# Designing a minibinder against a dienelactone hydrolase domain

The target was a dienelactone hydrolase domain-containing protein from Gammaproteobacteria.

Target sequence: MATASQQAEADTAKMASMGYCFGGLCSLDLARTSSSILGAVSFHGLFLAPGNTEGKKITAKVLCLHGNDDPMVPVDSVIALDKELTAAGADWQVHAYGNTLHAFTNPAAASPEMGMAYNAMADRRSWASLVNFLEEVFE

Starting binder: RSLHEVEVERHELEPGVVLEIIRRGGSQVVVPRVDSHQLLYIVRPEVDGRLPPIREERVERVLEILRRFR

This is the structural model for those sequences.
Amino acid sequence: MATASQQAEADTAKMASMGYCFGGLCSLDLARTSSSILGAVSFHGLFLAPGNTEGKKITAKVLCLHGNDDPMVPVDSVIALDKELTAAGADWQVHAYGNTLHAFTNPAAASPEMGMAYNAMADRRSWASLVNFLEEVFE
Amino acid sequence: RSLHEVEVERHELEPGVVLEIIRRGGSQVVVPRVDSHQLLYIVRPEVDGRLPPIREERVERVLEILRRFR
């Protein structure tokens, strides 16, 4: 019966989203669609908007955990996100970690010439920020 | 009719603690859930299989966080 699968997504559930790399962009995009999720978290994801969410309000709280030197996310992209999320009415934060590349949460990332490298302090700090954020949105 | 049916793998780890893996085509989403609190853990869609899968220790850490809200 269809009702059993619907109970797995019951309206009483509190939901947030998170993701890494492309999954981070997907998490951000879920917020951009005016989803009723409580919060969306992106770890070292791109910020490029999908092109079909302009003018929508964002009610989810947004946390972007960003490697400041990530070559996939130039500074103009960060500025554009600031303007977009502000215009959408979002409660948003971007945490930028200095001297930190793409994939900074992955201990196996070791290709700095490709713009990817683990950063232990950024990994630790971003996780602490995630925990604090989740405590806030699930309150 | 459709070959893109949703596949759900559900693991009840203990009463009120569930790990669901939802797959559709080459995409998967992992949903750790404790009681009514769930985190939609979005994994990169499996377009070419190059990104590593969700690491089990991260899922365990997420479940620990969610347990704080029981």

All structures and binding effects described here came from computed models of the complex, not from measurements.

## Strand position 38

The first step, Q38D, looked like a step backward for predicted binding. It exchanged a neutral amide in the binder's fourth strand for a shorter, negatively charged side chain. Neither version could be placed reliably on the target, so no contacts explained the difference. The starting design remained the parent, the best design so far and the one on which the next replacement was made.

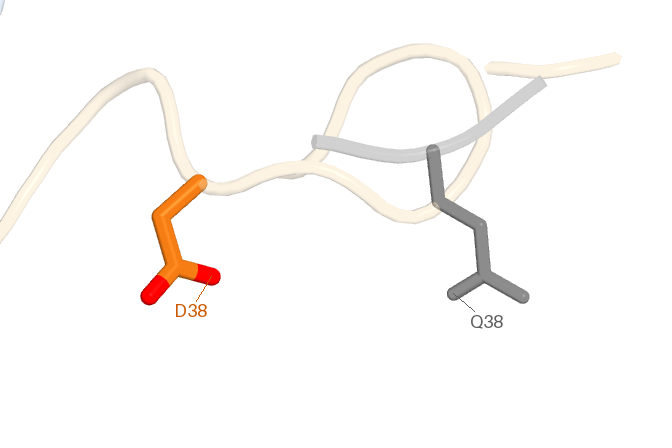
Q38D, with the old binder laid onto the new pose and no target residue near enough to draw; close-ups show the old side chain in gray, the new in orange and target residues in blue. Each close-up shows one of several predicted models, with close polar atoms joined by dashes; some don't hold up in repeat predictions, and the text doesn't count them.

With Q38V, binding was predicted to be far tighter than the parent's. The binder now took a definite position, with V38 making backbone hydrogen bonds to target K14 and A16 and resting against target M15. This is how neighboring strands pair in a β-sheet. Valine is β-branched and favors an extended backbone, so it plausibly steadied the pairing while offering the methionine a nonpolar partner. This variant became the parent.

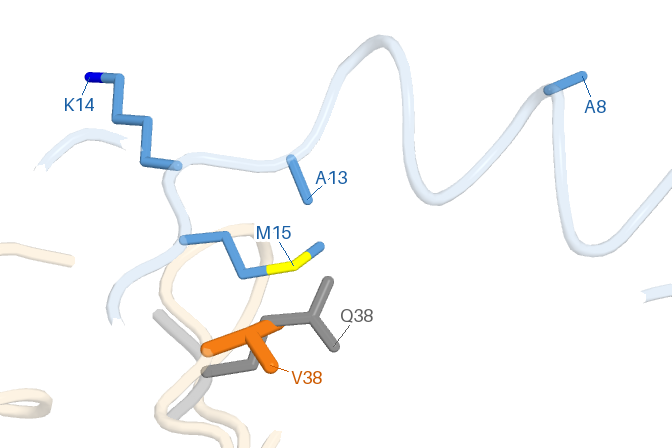
Q38V beside target A8, A13, K14 and M15.

## The loops flanking the strand

For predicted binding, V47P was beneficial. In this binder loop, valine had touched target M116, whereas proline lay against target F22. Binder R58 gained contact with target Y20 and a hydrogen bond to target T105, and binder I65 reached target W127. In exchange, binder R55 and R58 lost their salt bridges to target D123, and binder I42 left target G23. Proline restricts the backbone and may have held the loop in a more suitable shape. V47P was carried forward alongside Q38V.

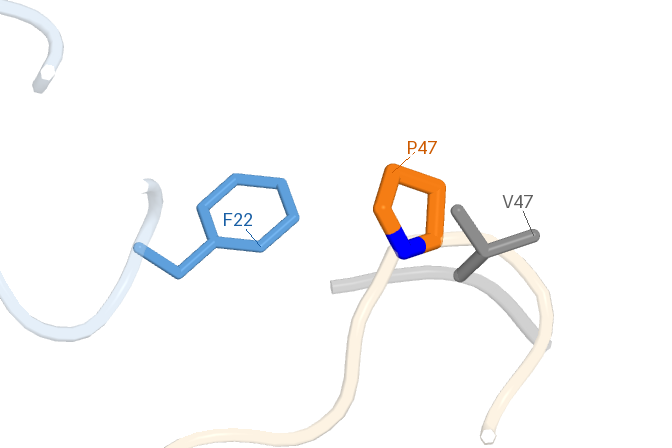
V47P near target F22, with the old binder laid onto the new pose.

The S36G mutant looked like a large setback in the prediction. Glycine kept the backbone hydrogen bond that serine had made to target K14, but the binder shifted on the target. Glycine allows many more backbone conformations, so it may have loosened the loop leading into the paired strand. The parent kept S36.

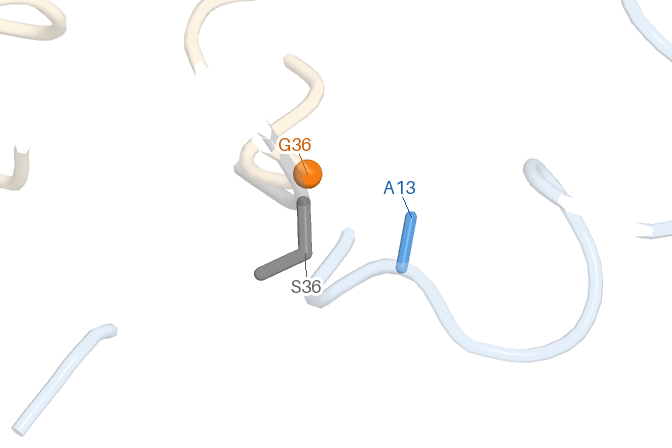
S36G beside target A13.

## Packing along the helix and strand

L66I was predicted to bind far more loosely than the parent. L66, in the binder's helix, had leaned on target F138, and with isoleucine the model found no dependable arrangement of the complex. The two residues are isomers, but isoleucine branches nearer the backbone, which may have suited both the helix and the aromatic neighbor less well.

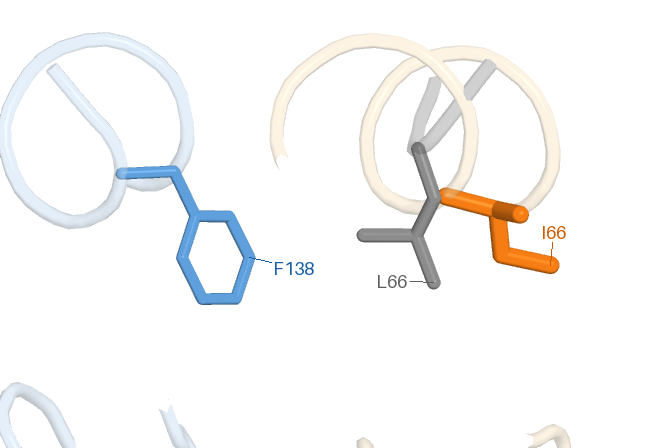
L66I near target F138, with the variant laid onto the earlier design's pose.

For modelled binding, Y41F was very harmful. Phenylalanine at this strand position touched target M18 and Y20 just as tyrosine had, and binder I42 even gained contact with target G23. The only chemical change was the loss of a hydroxyl group, and the contacts did not explain its cost.

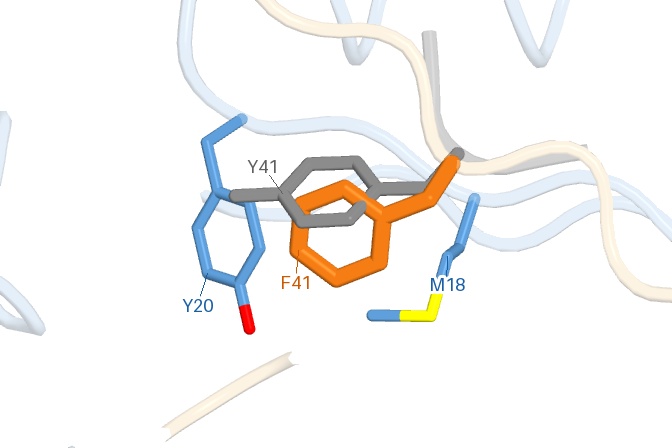
Y41F beside target M18 and Y20.

The L40V mutant looked much worse in the model. L40 had rested on target M15 and S17 while its backbone paired with target A16 and M18. Valine preserved the pairing and the S17 contact but no longer reached M15. The binder shifted, its I42 meeting target G23 and its R58 leaving target Y20 and T105. Leucine's reach apparently mattered more here than valine's preference for strands.

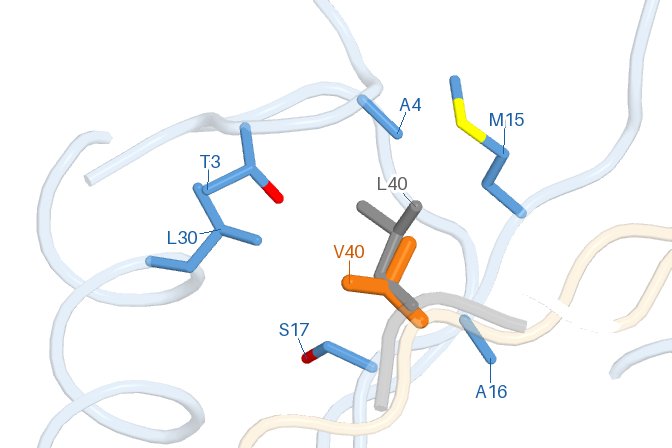
L40V among target residues including M15, A16, S17 and L30.

I42H came out far weaker than the parent in predicted binding. I42 had joined the strand pairing through a backbone hydrogen bond to target M18 and had nestled against C26 and S27 in a target helix. The histidine variant could not be positioned with confidence. A flat, polar ring was probably a poor match for a space that accommodated an aliphatic side chain.

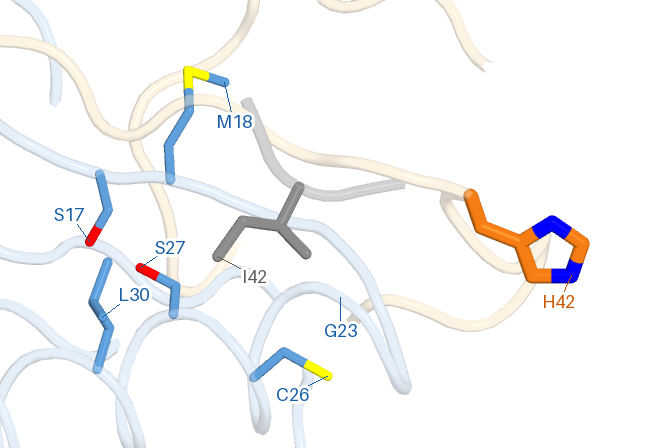
I42H near target M18, G23, C26 and S27, with the variant laid onto the earlier design's pose.

## Charged positions in the loop and helix

For predicted binding, E46D was harmful. Binder E46, in the loop after the strand, had no consistent partner on the target, and aspartate only grazed target F22. The replacement kept the charge and shortened the side chain by a methylene group. Such sparse contacts offered no clear reason for the decline.

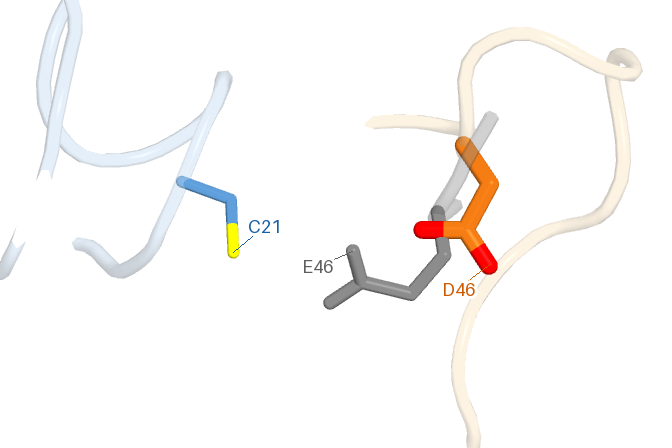
E46D beside target C21.

The R68H mutant looked like a wash in the prediction. Binder R68 had formed a salt bridge from the helix to target E135, whereas histidine made no lasting contact. Elsewhere, binder R55 and R58 regained salt bridges to target D123, and binder I42 met target G23. Binder R58 also left target Y20 and T105, and binder I65 left target W127. Either the bridge to E135 contributed little, as is common for exposed ion pairs, or the rearrangement offset its loss. The parent kept R68.

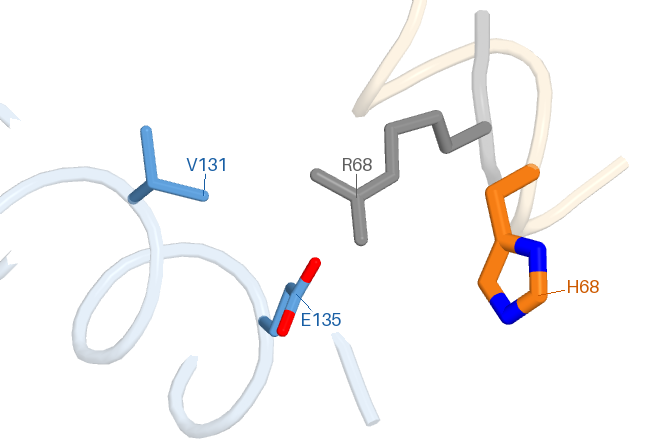
R68H beside target V131 and E135.

## The two ends of the strand

I42E was expected to bind far more loosely than the parent. Glutamate still touched target C26, but it lost isoleucine's contact with target S27 and the backbone hydrogen bond to target M18. Partly burying a carboxylate strips away its water, a cost that may have disturbed this end of the pairing.

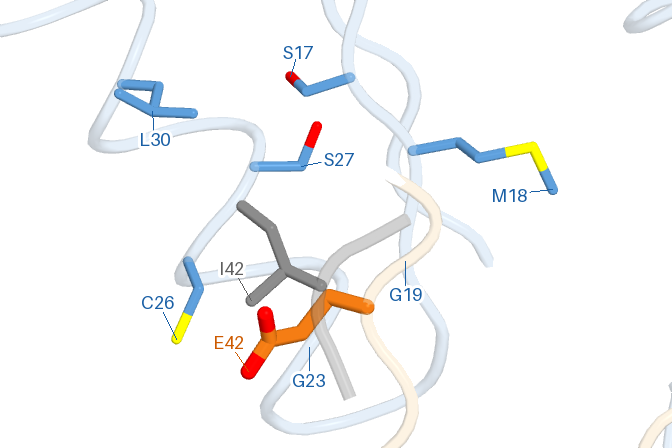
I42E among target residues including M18, G23, C26 and S27.

For computed binding, I42Q was strongly detrimental. Glutamine retained the backbone bond to target M18 and the contacts with target C26 and S27, and added target G23, although binder V62 lost target W127. Since glutamine is neutral, charge alone could not account for the results at this position. Histidine, glutamate and glutamine together suggested a need for a nonpolar side chain, even when a polar one could reach the same neighbors.

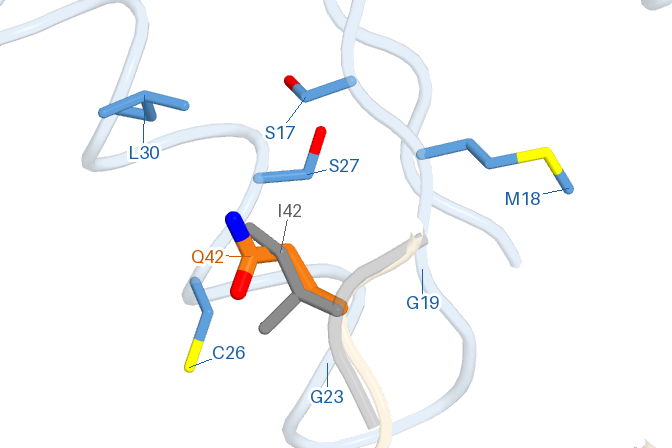
I42Q among target residues including M18, G23, C26 and S27.

The V38D mutant looked like a long step backward in the model. Valine had paired with target K14 and A16 and covered target M15, but aspartate left the binder without a reliable placement, as it had in the first step. Aspartate is charged and a poor strand former, so it probably supported neither the backbone pairing nor the nonpolar contact.

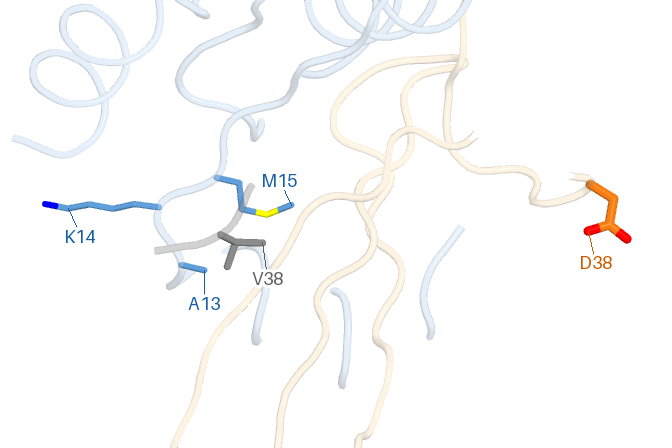
V38D near target A13, K14 and M15, with the variant laid onto the earlier design's pose.

H37Q was predicted to hold the target far less tightly than the parent did. Near the start of the binder strand, H37 had lain against both target K14 and target F138. Glutamine kept only F138, and a new contact between binder V38 and target A13 did not compensate. The histidine ring may have spanned the target's strand and helix better than a flexible amide could.

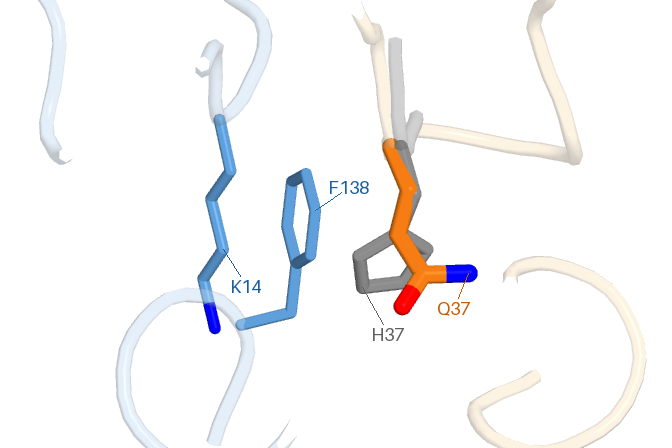
H37Q beside target K14 and F138.

## The helix face

For predicted binding, I65D was very damaging. Binder I65 had sat against W127, V131 and L134, a nonpolar stripe along a target helix. With aspartate, no well-defined complex emerged. A short, charged side chain would cover that stripe poorly, and it may also have weakened the binder's own helix.

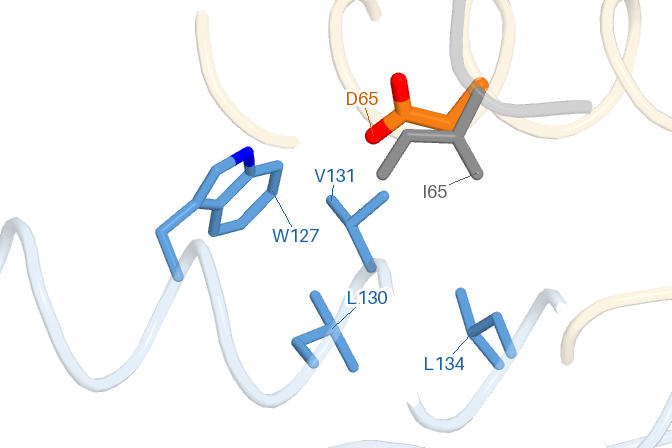
I65D beside target W127, L130, V131 and L134.

The V62A mutant looked like a large loss in predicted binding. Valine had reached from the binder helix to target M18 and W127, whereas alanine merely brushed W127. Alanine is nonpolar and favors helices, so the likely problem was the missing bulk between the target's strand and helix.

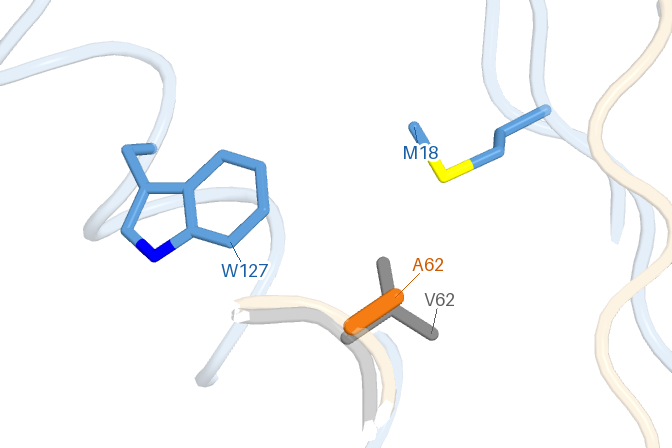
V62A beside target M18 and W127.

## The strand and the loop before the helix

V38E was modelled as binding far more weakly than the parent. Glutamate kept valine's backbone bonds to target K14 and A16 and its contact with target M15, so the contacts alone did not explain the drop. Still, glutamine, aspartate and glutamate had all fared much worse than valine, consistent with a preference for a nonpolar, β-branched residue here.

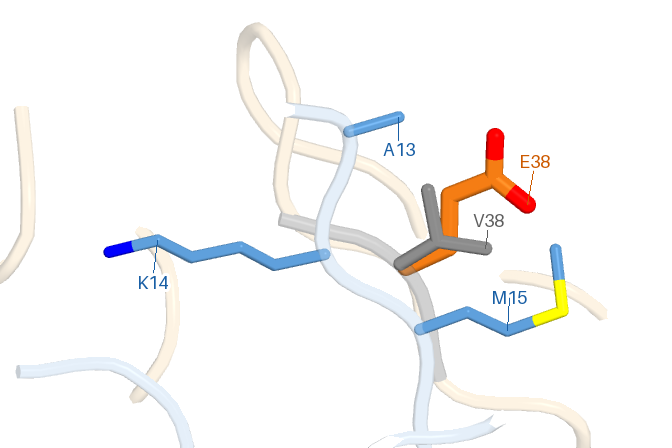
V38E beside target A13, K14 and M15.

For expected binding, I54R was very harmful. Binder I54 had only skimmed the target loop at T105, N106 and P107, yet the arginine variant had no trustworthy placement. Those light contacts hardly accounted for so large an effect. Isoleucine may have helped shape the binder's own loop, or the long, charged arginine may have been hard to accommodate.

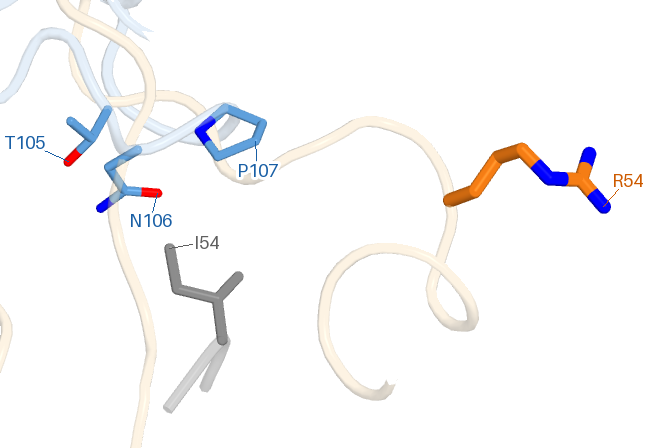
I54R near target T105, N106 and P107, with the variant laid onto the earlier design's pose.

The Y41M mutant looked like an improvement in predicted binding. Methionine kept tyrosine's contact with target M18 but gave up target Y20, and the binder shifted. Binder I42 gained target G23, binder P53 met target N106, and binder R55 formed a salt bridge with target D123. Meanwhile, binder R58 left target Y20 and T105, and binder I65 left target W127. A flexible side chain may have let the binder settle in a way that neither aromatic ring allowed. Methionine also lacks a hydroxyl, so the Y41F result could not mean that this group was indispensable. Y41M was kept.

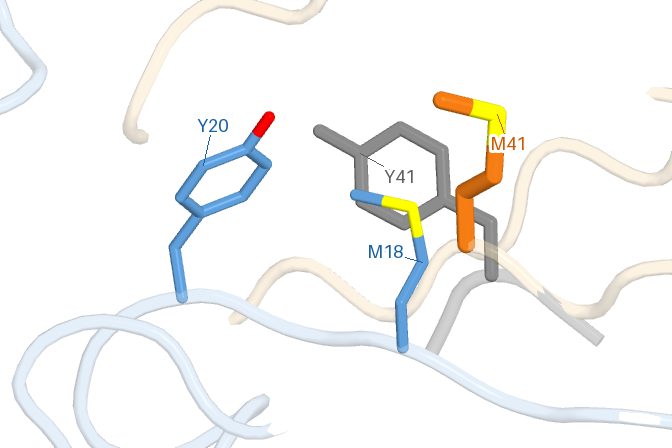
Y41M beside target M18 and Y20.

## The whole interface

The best design overall was Q38V+Y41M+V47P, which had a confidently modelled interface and was predicted to bind far better than the start.

Final binder: RSLHEVEVERHELEPGVVLEIIRRGGSQVVVPRVDSHVLLMIVRPEPDGRLPPIREERVERVLEILRRFR

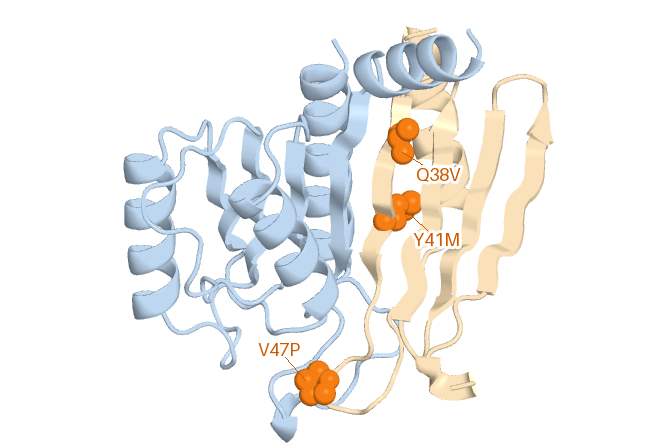
The final complex, with the target in pale blue, the binder in pale orange and the side chains of Q38V+Y41M+V47P as orange spheres.

The predictions favored a binder that paired its backbone, from S36 to I42, with the target strand from K14 to Y20. Along that stretch they preferred valine at 38 and leucine at 40 against target M15, methionine at 41 against target M18, and isoleucine at 42 against target G23, C26 and S27. They also preferred serine to glycine at 36, and histidine to glutamine at 37. In the following binder loop, they favored proline at 47, beside target F22, and isoleucine over arginine at 54.

On the binder helix, the predictions favored nonpolar side chains of the appropriate size and shape: V62 against target W127, I65 against target V131 and L134, and L66 against target F138. Binder R55 and R58 formed salt bridges with target D123, though neither was tested by replacement, while the bridge from binder R68 to target E135 appeared dispensable.

The predictions argued against polar or charged residues at binder positions 38 and 42, aspartate at 65, and shorter side chains at 40, 46 and 62. They also disfavored phenylalanine at 41 and isoleucine at 66, so close chemical resemblance did not make a replacement safe.